# Side-chain substitutions in a nanobody against a HicA family toxin

A surface that mixes charged side chains, aromatic rings and exposed backbone poses a chemical problem: a binder must cover the nonpolar parts while replacing the hydrogen bonds that the polar parts made with water. Such a site, spanning helix, strands and loops, lay on a type II toxin-antitoxin system HicA family toxin from unclassified Cyanobacteriota. The binder was a 118-residue nanobody. All structures and effects on binding came from computation rather than experiment.

Target sequence: MPNLKRSKLLGWLGRQPDVWVEHKGGKHPDLVHVGHGADERRMVLPSHNRSDAYPIGIIQELAQLLGIEDWHKLPEFVRNKVVLHAVG

Starting nanobody: QVQLQESGGGLVQAGGSLRLSCAASGTIFSLLVMGWYRQAPGKERELVAGISDGGKTKYADSVKSRFTISRDNAKNTVYLQMNSLKPEDTAVYYCAAYYEDDVNDVYWGQGTQVTVSS

This is the structural model for those sequences.
Amino acid sequence: MPNLKRSKLLGWLGRQPDVWVEHKGGKHPDLVHVGHGADERRMVLPSHNRSDAYPIGIIQELAQLLGIEDWHKLPEFVRNKVVLHAVG
Amino acid sequence: QVQLQESGGGLVQAGGSLRLSCAASGTIFSLLVMGWYRQAPGKERELVAGISDGGKTKYADSVKSRFTISRDNAKNTVYLQMNSLKPEDTAVYYCAAYYEDDVNDVYWGQGTQVTVSS
């Protein structure tokens, strides 16, 4: 499974219409917010190292959060800077 | 070197308003994602509001509809308009900034105290 670097993933997430990345720096985990209001969903992205790639389980969970049916496409979307369509 | 300076904090009665400002220097301001965080005694620092370089905004549920974040790229400044203040809004408020393309570095201001009395 291709490794997805933290900086590439977070930059890509921050450009998505209904996504906000709560980034505090240092060793603090990142918190991804998807959607708004009562339907907002959240996910913690653990990170101990800025260069570490996320494990497959995290990629799968994130794909589900984003409504990406085939999680294998998530790294490709990040590499190609795909902007997901907003739901709603 | 990005430097952030907050201002506008103070003591205010419940129901009142304050406007916080954060002036940024040492960078191209229009490239920054900007945010306001707060930390009350004994609590973790939390996101209050954020505004992306493209103008996308985010609010904590607890402040939605009462607080408004905005940016003035000509003045290199981000604002937090805080209306209908409650005692639970009492905290040190910190300005934070980072580049969307380099999320590994987060720059922090020194903080400004907001105290809301009953």

Numbering was sequential along each chain and followed no antibody scheme. Residues belong to the binder unless identified as the target's. Each variant was built on the running best and compared with it.

## CDR2 and CDR3 across the strands and helix

The variant combining lysine 58 to histidine in CDR2 with aspartate 102 to glycine in CDR3 was predicted to bind better than the starting design. His58 kept the packing against target Trp20 and His33 but gave up a salt bridge to target Glu40. Asp102 had lacked a stable contact, whereas the Gly102 backbone hydrogen-bonded to target Arg6. Nearby, Asp101 traded its salt bridge with target Arg15 for contact with target Ser7. Glycine may have let the loop settle differently, but neither substitution was tested alone. Both were carried forward.

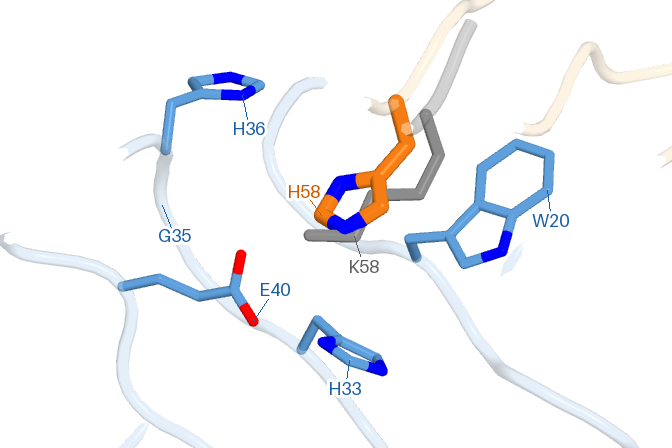
Lysine 58 to histidine, with the old side chain gray, the new one orange, and target residues including Trp20, His33 and Glu40 blue. Throughout, dashed lines are the polar contacts of just the one model drawn; only those that persist from model to model count as bonds in the text.

Predicted affinity after glutamate 100 to isoleucine, in CDR3, stood above that of the running best. Glu100 had rested on target Gly14, and Ile100 reached target Arg15 as well. Glycine leaves a helix surface exposed, which a branched hydrocarbon could plausibly cover without the cost of dehydrating a carboxylate. Elsewhere, Ser52 gained contact with target Trp20, while Trp108 lost contact with target Lys24. This variant became the running best.

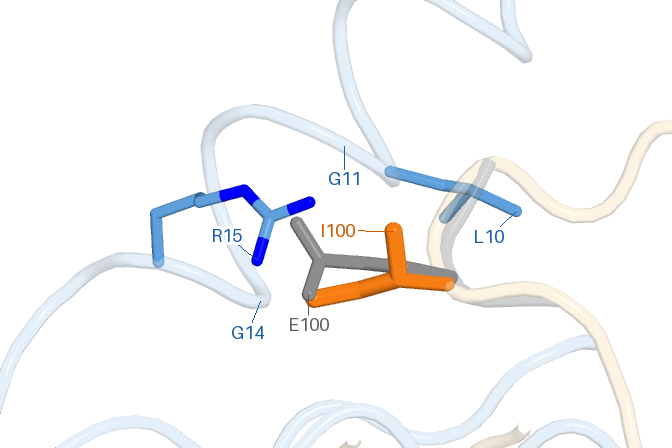
Glutamate 100 to isoleucine, beside target Leu10, Gly11, Gly14 and Arg15.

Modelled binding after serine 52 to valine and aspartate 101 to tyrosine was far worse than that of the running best. Ser52 had lain against target Trp20, and Asp101 against target Ser7. The variant could not be placed reliably on the target, so crowding by either larger side chain remained conjecture.

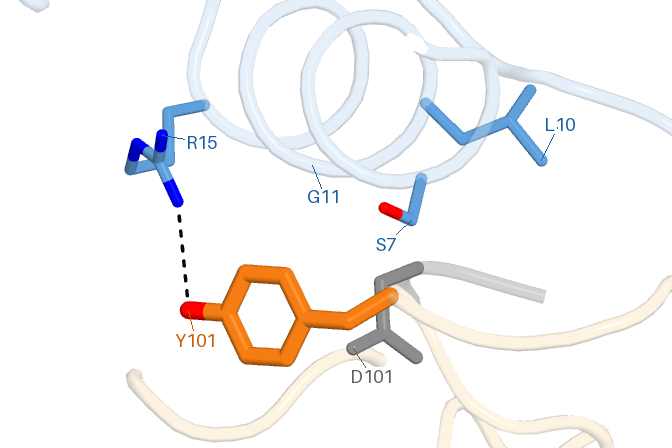
Aspartate 101 to tyrosine, near target Ser7, Leu10, Gly11 and Arg15.

Changing aspartate 53 to glutamate, tyrosine 98 to phenylalanine and glycine 102 to arginine left a much weaker predicted binder. Each position lost a polar interaction: the Asp53 salt bridge to target Arg15, the Tyr98 hydrogen bond to the backbone of target Val21, and the Gly102 backbone bond to target Arg6. Phe98, lacking the hydroxyl, still met target His23, but Glu53 and Arg102 found no lasting partners and the binder shifted. No single loss could be held responsible.

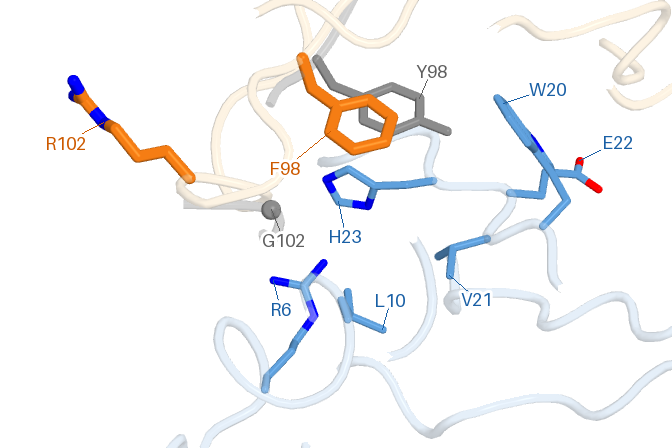
Tyrosine 98 to phenylalanine and glycine 102 to arginine, with target Arg6, Val21 and His23.

The isoleucine 100 to phenylalanine change seemed to hurt predicted binding. Where Ile100 had packed against target Gly14 and Arg15, the ring only grazed target Leu10, Gly11 and Arg15. Both side chains are nonpolar, which suggested that shape mattered here too.

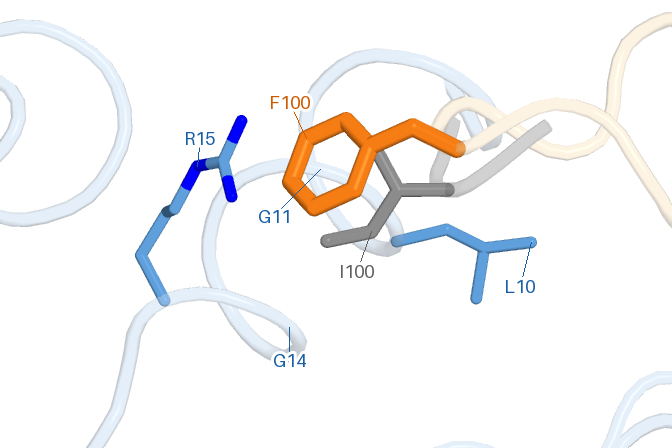
Isoleucine 100 to phenylalanine, beside target Leu10, Gly11, Gly14 and Arg15.

With aspartate 53 to proline, tyrosine 98 to alanine and isoleucine 100 to threonine, computed binding went down sharply. The original side chains had together engaged target Gly14, Arg15, Val21 and His23. No dependable arrangement of the complex emerged, possibly because contacts with both helix and strand were weakened at once.

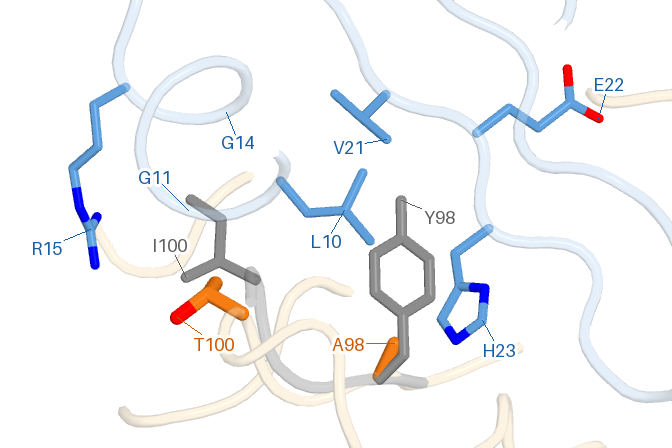
Isoleucine 100 to threonine and tyrosine 98 to alanine, overlaid on the earlier pose near target Gly14, Arg15, Val21 and His23.

## Around the target's Trp20 strand and the adjoining loop

The tyrosine 98 to lysine variant was predicted to bind far worse, and its position on the target was uncertain. Tyr98, in CDR3, had set its ring against target His23 while hydrogen-bonding to the backbone of target Val21. A flexible, charged lysine probably could not fill both roles.

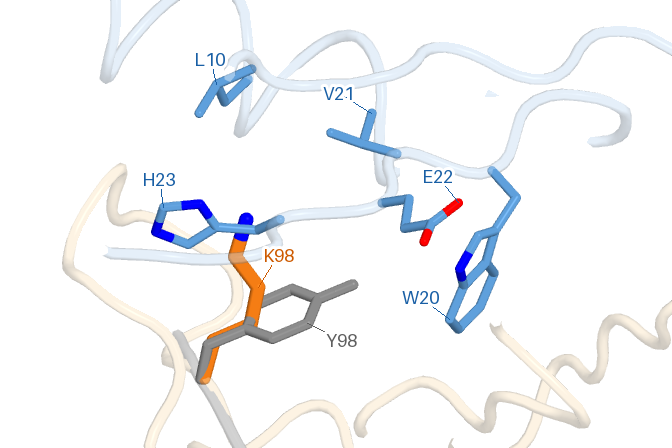
Tyrosine 98 to lysine, overlaid on the earlier pose near target Trp20, Val21 and His23.

Computed affinity after glycine 50 to tyrosine, in CDR2, stood far below that of the running best. Gly50 had only brushed target Trp20, and the variant gave no trustworthy binding geometry. The absence of a side chain may have been what left room for the target's indole ring.

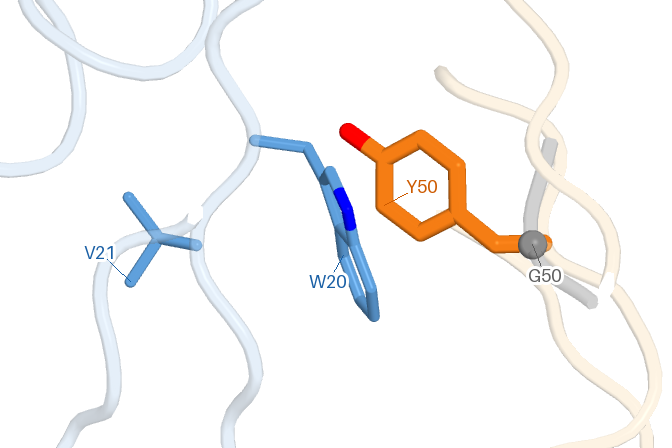
Glycine 50 to tyrosine, beside target Trp20 and Val21.

After tyrosine 99 to phenylalanine, aspartate 105 to serine and valine 106 to threonine, all in CDR3, predicted binding was better than that of the running best. Neither residue at 99 made a persistent contact. Asp105 had touched target Gly25 and bonded to the backbone of target Gly26, whereas Ser105 merely skimmed target His23. Thr106 kept valine's packing against target His23 and Lys24, lost that against target Gly25, and added a hydrogen bond to the target His23 backbone. Framework Arg45 and Trp108 also gained hydrogen bonds with target Lys24. Threonine, shaped like valine but bearing a hydroxyl, plausibly suited this exposed backbone, although its contribution was not isolated. All three substitutions were carried forward.

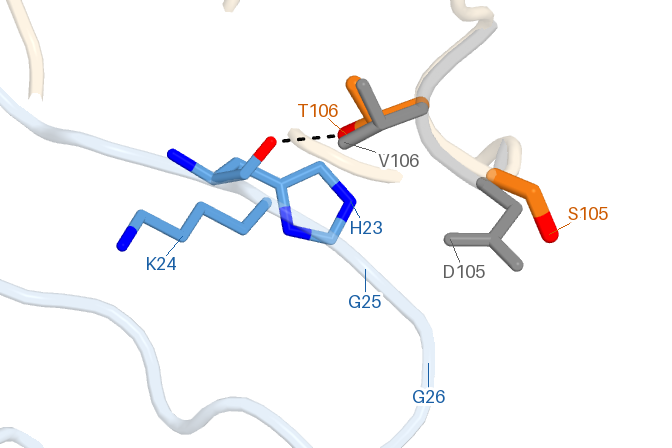
Valine 106 to threonine and aspartate 105 to serine, along target His23, Lys24, Gly25 and Gly26.

## The target's helix and neighbouring Trp20

Changing lysine 56 to valine, isoleucine 100 to aspartate and glycine 102 to arginine left a far weaker predicted binder with no well-defined placement. Lys56, in CDR2, had hydrogen-bonded to the backbone of target Gly14, Gln16 and Val19 while lying against target Pro17 and Trp20. A valine side chain cannot make such bonds, but the helix contacts of Ile100 and Gly102 were also at stake.

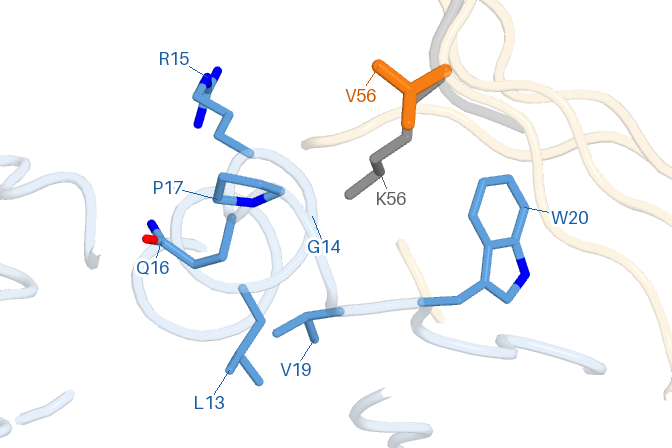
Lysine 56 to valine, overlaid on the earlier pose near target Gly14, Gln16, Val19 and Trp20.

The combination of valine 33 to leucine, in CDR1, and isoleucine 100 to tryptophan seemed to hurt modelled binding severely. Val33 had contacted target Trp20, and Ile100 had covered target Gly11, Gly14 and Arg15. Either larger residue might have overfilled its space, but no reliable complex was available to show this.

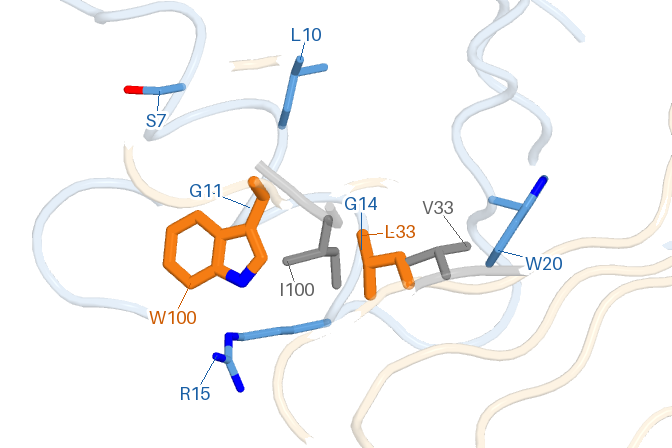
Isoleucine 100 to tryptophan and valine 33 to leucine, with target Gly11, Gly14, Arg15 and Trp20.

With valine 33 to tyrosine, glycine 50 to serine and glycine 102 to aspartate, expected binding fell steeply. Two substitutions added bulk beside target Trp20, and the third replaced the glycine whose backbone had bonded to target Arg6. The new contacts could not be assigned with confidence.

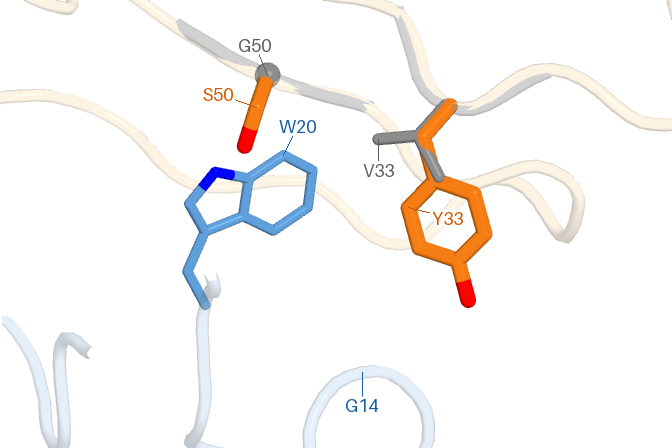
Valine 33 to tyrosine and glycine 50 to serine, overlaid on the earlier pose near target Gly14 and Trp20.

The variant carrying glycine 50 to phenylalanine, histidine 58 to tryptophan and isoleucine 100 to methionine was predicted to bind much worse and adopted no convincing orientation. Gly50 and His58 had both bordered target Trp20, and Ile100 the helix. The result echoed that of tyrosine alone at 50, though the other substitutions could have contributed.

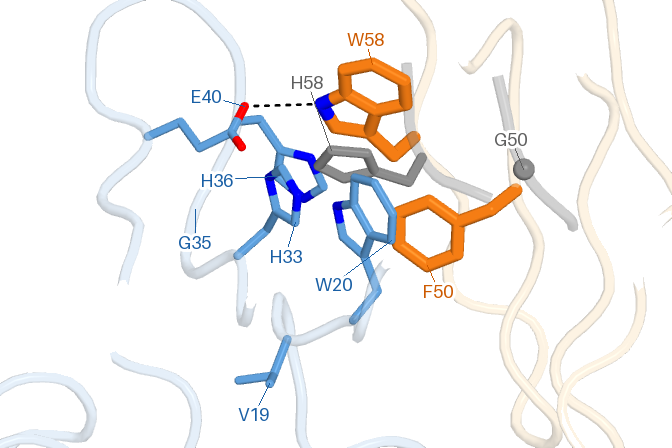
Histidine 58 to tryptophan and glycine 50 to phenylalanine, near target Val19, Trp20 and His33.

Modelled affinity after glycine 50 to serine, isoleucine 51 to arginine and serine 52 to glycine stood far below that of the running best. Ser52 had packed against target Trp20, which the other two had touched only lightly. The substitutions may have reshaped this stretch of CDR2, but the complex was too uncertain to explain the loss.

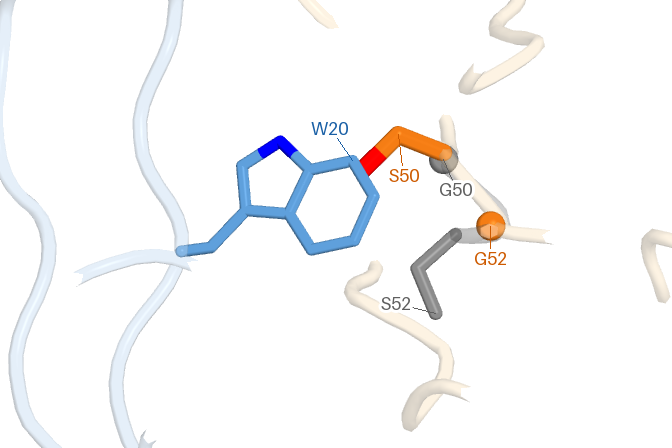
Serine 52 to glycine and glycine 50 to serine, overlaid on the earlier pose beside target Trp20.

Predicted binding after serine 52 to arginine and aspartate 101 to glutamate was far worse than that of the running best. Arg52 kept contact with target Trp20 and added packing and a backbone hydrogen bond at target Gly14. Glu101 left target Ser7 and scarcely reached target Arg15. Val103 gained contacts with target Leu10 and His23, but Lys56 came off target Trp20, and hydrogen bonds from Tyr37 to target Glu22 and from Gly102 to target Arg6 disappeared. The new interactions apparently did not repay those displaced.

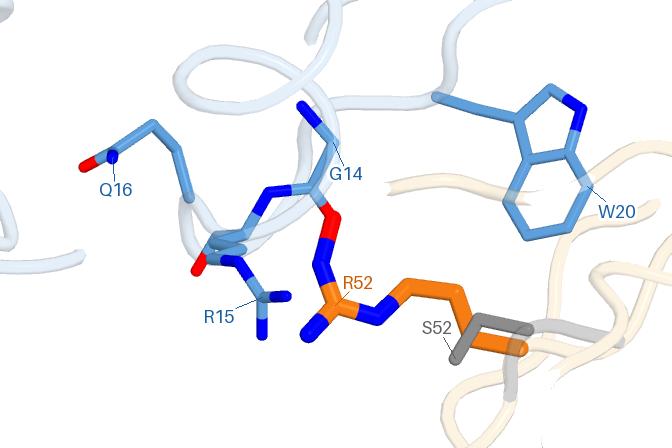
Serine 52 to arginine, beside target Gly14, Arg15, Gln16 and Trp20.

Changing isoleucine 100 to asparagine and asparagine 104 to tyrosine left a weaker predicted binder. Asn100 made only glancing contact with target Gly11, in place of isoleucine's broader helix packing. Tyr104 replaced a backbone hydrogen bond to target His23 with bonds to the backbone of target Ser7 and Gly11, and lay against target Leu10 and His23. Asp101 and Gly102 lost their contacts with target Ser7 and Arg6, respectively. The losses along the helix may have outweighed tyrosine's gains.

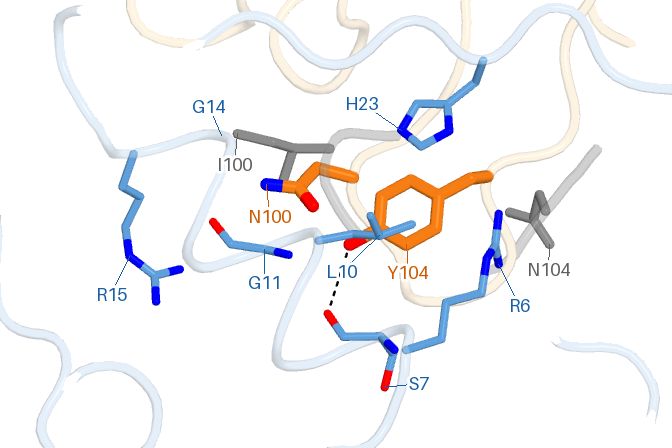
Asparagine 104 to tyrosine and isoleucine 100 to asparagine, with target Ser7, Leu10, Gly11 and His23.

## The whole interface

The best design overall carried His58, Phe99, Ile100, Gly102, Ser105 and Thr106. It was predicted to bind far better than the starting nanobody, with a confidently modelled interface.

Final sequence: QVQLQESGGGLVQAGGSLRLSCAASGTIFSLLVMGWYRQAPGKERELVAGISDGGKTHYADSVKSRFTISRDNAKNTVYLQMNSLKPEDTAVYYCAAYFIDGVNSTYWGQGTQVTVSS

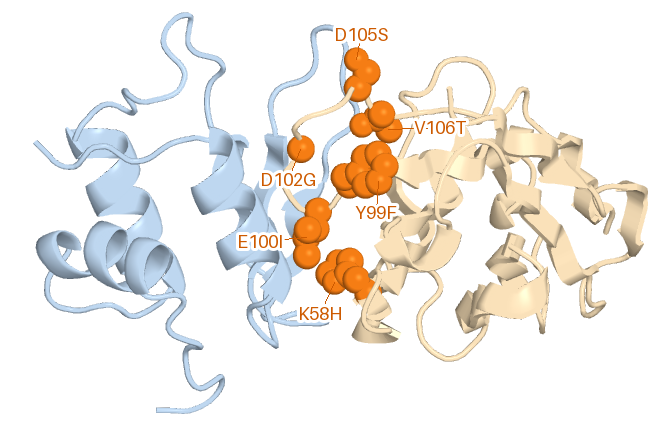
The final complex, with the target pale blue, the binder pale orange, and side chains that differ from the start as orange spheres.

The predictions favored a branched aliphatic residue at 100 against the target's glycine-bearing helix, where isoleucine outperformed both glutamate and phenylalanine in single substitutions. They also favored hydrogen bonds to exposed target backbone, supplied by the long amine-tipped Lys56, the aromatic Tyr98 and the small hydroxyl-bearing Thr106. Of these three, only position 98 was varied alone. Gly102 bonded to target Arg6 in the preferred designs, while framework Tyr37, Arg45, Leu47 and Trp108 covered target Glu22 and Lys24 in the final one.

Around target Trp20, the predictions favored the compact Val33, Gly50 and Ser52, with His58 alongside. The clearest things to avoid were a large ring at 50, lysine at 98 and phenylalanine at 100. Evidence against greater bulk at 33 or 52, or a charged side chain at 102, came only from combined substitutions. Overall, the predictions favored a binder that left room for target Trp20, fitted the helix closely and paired with the neighbouring backbone.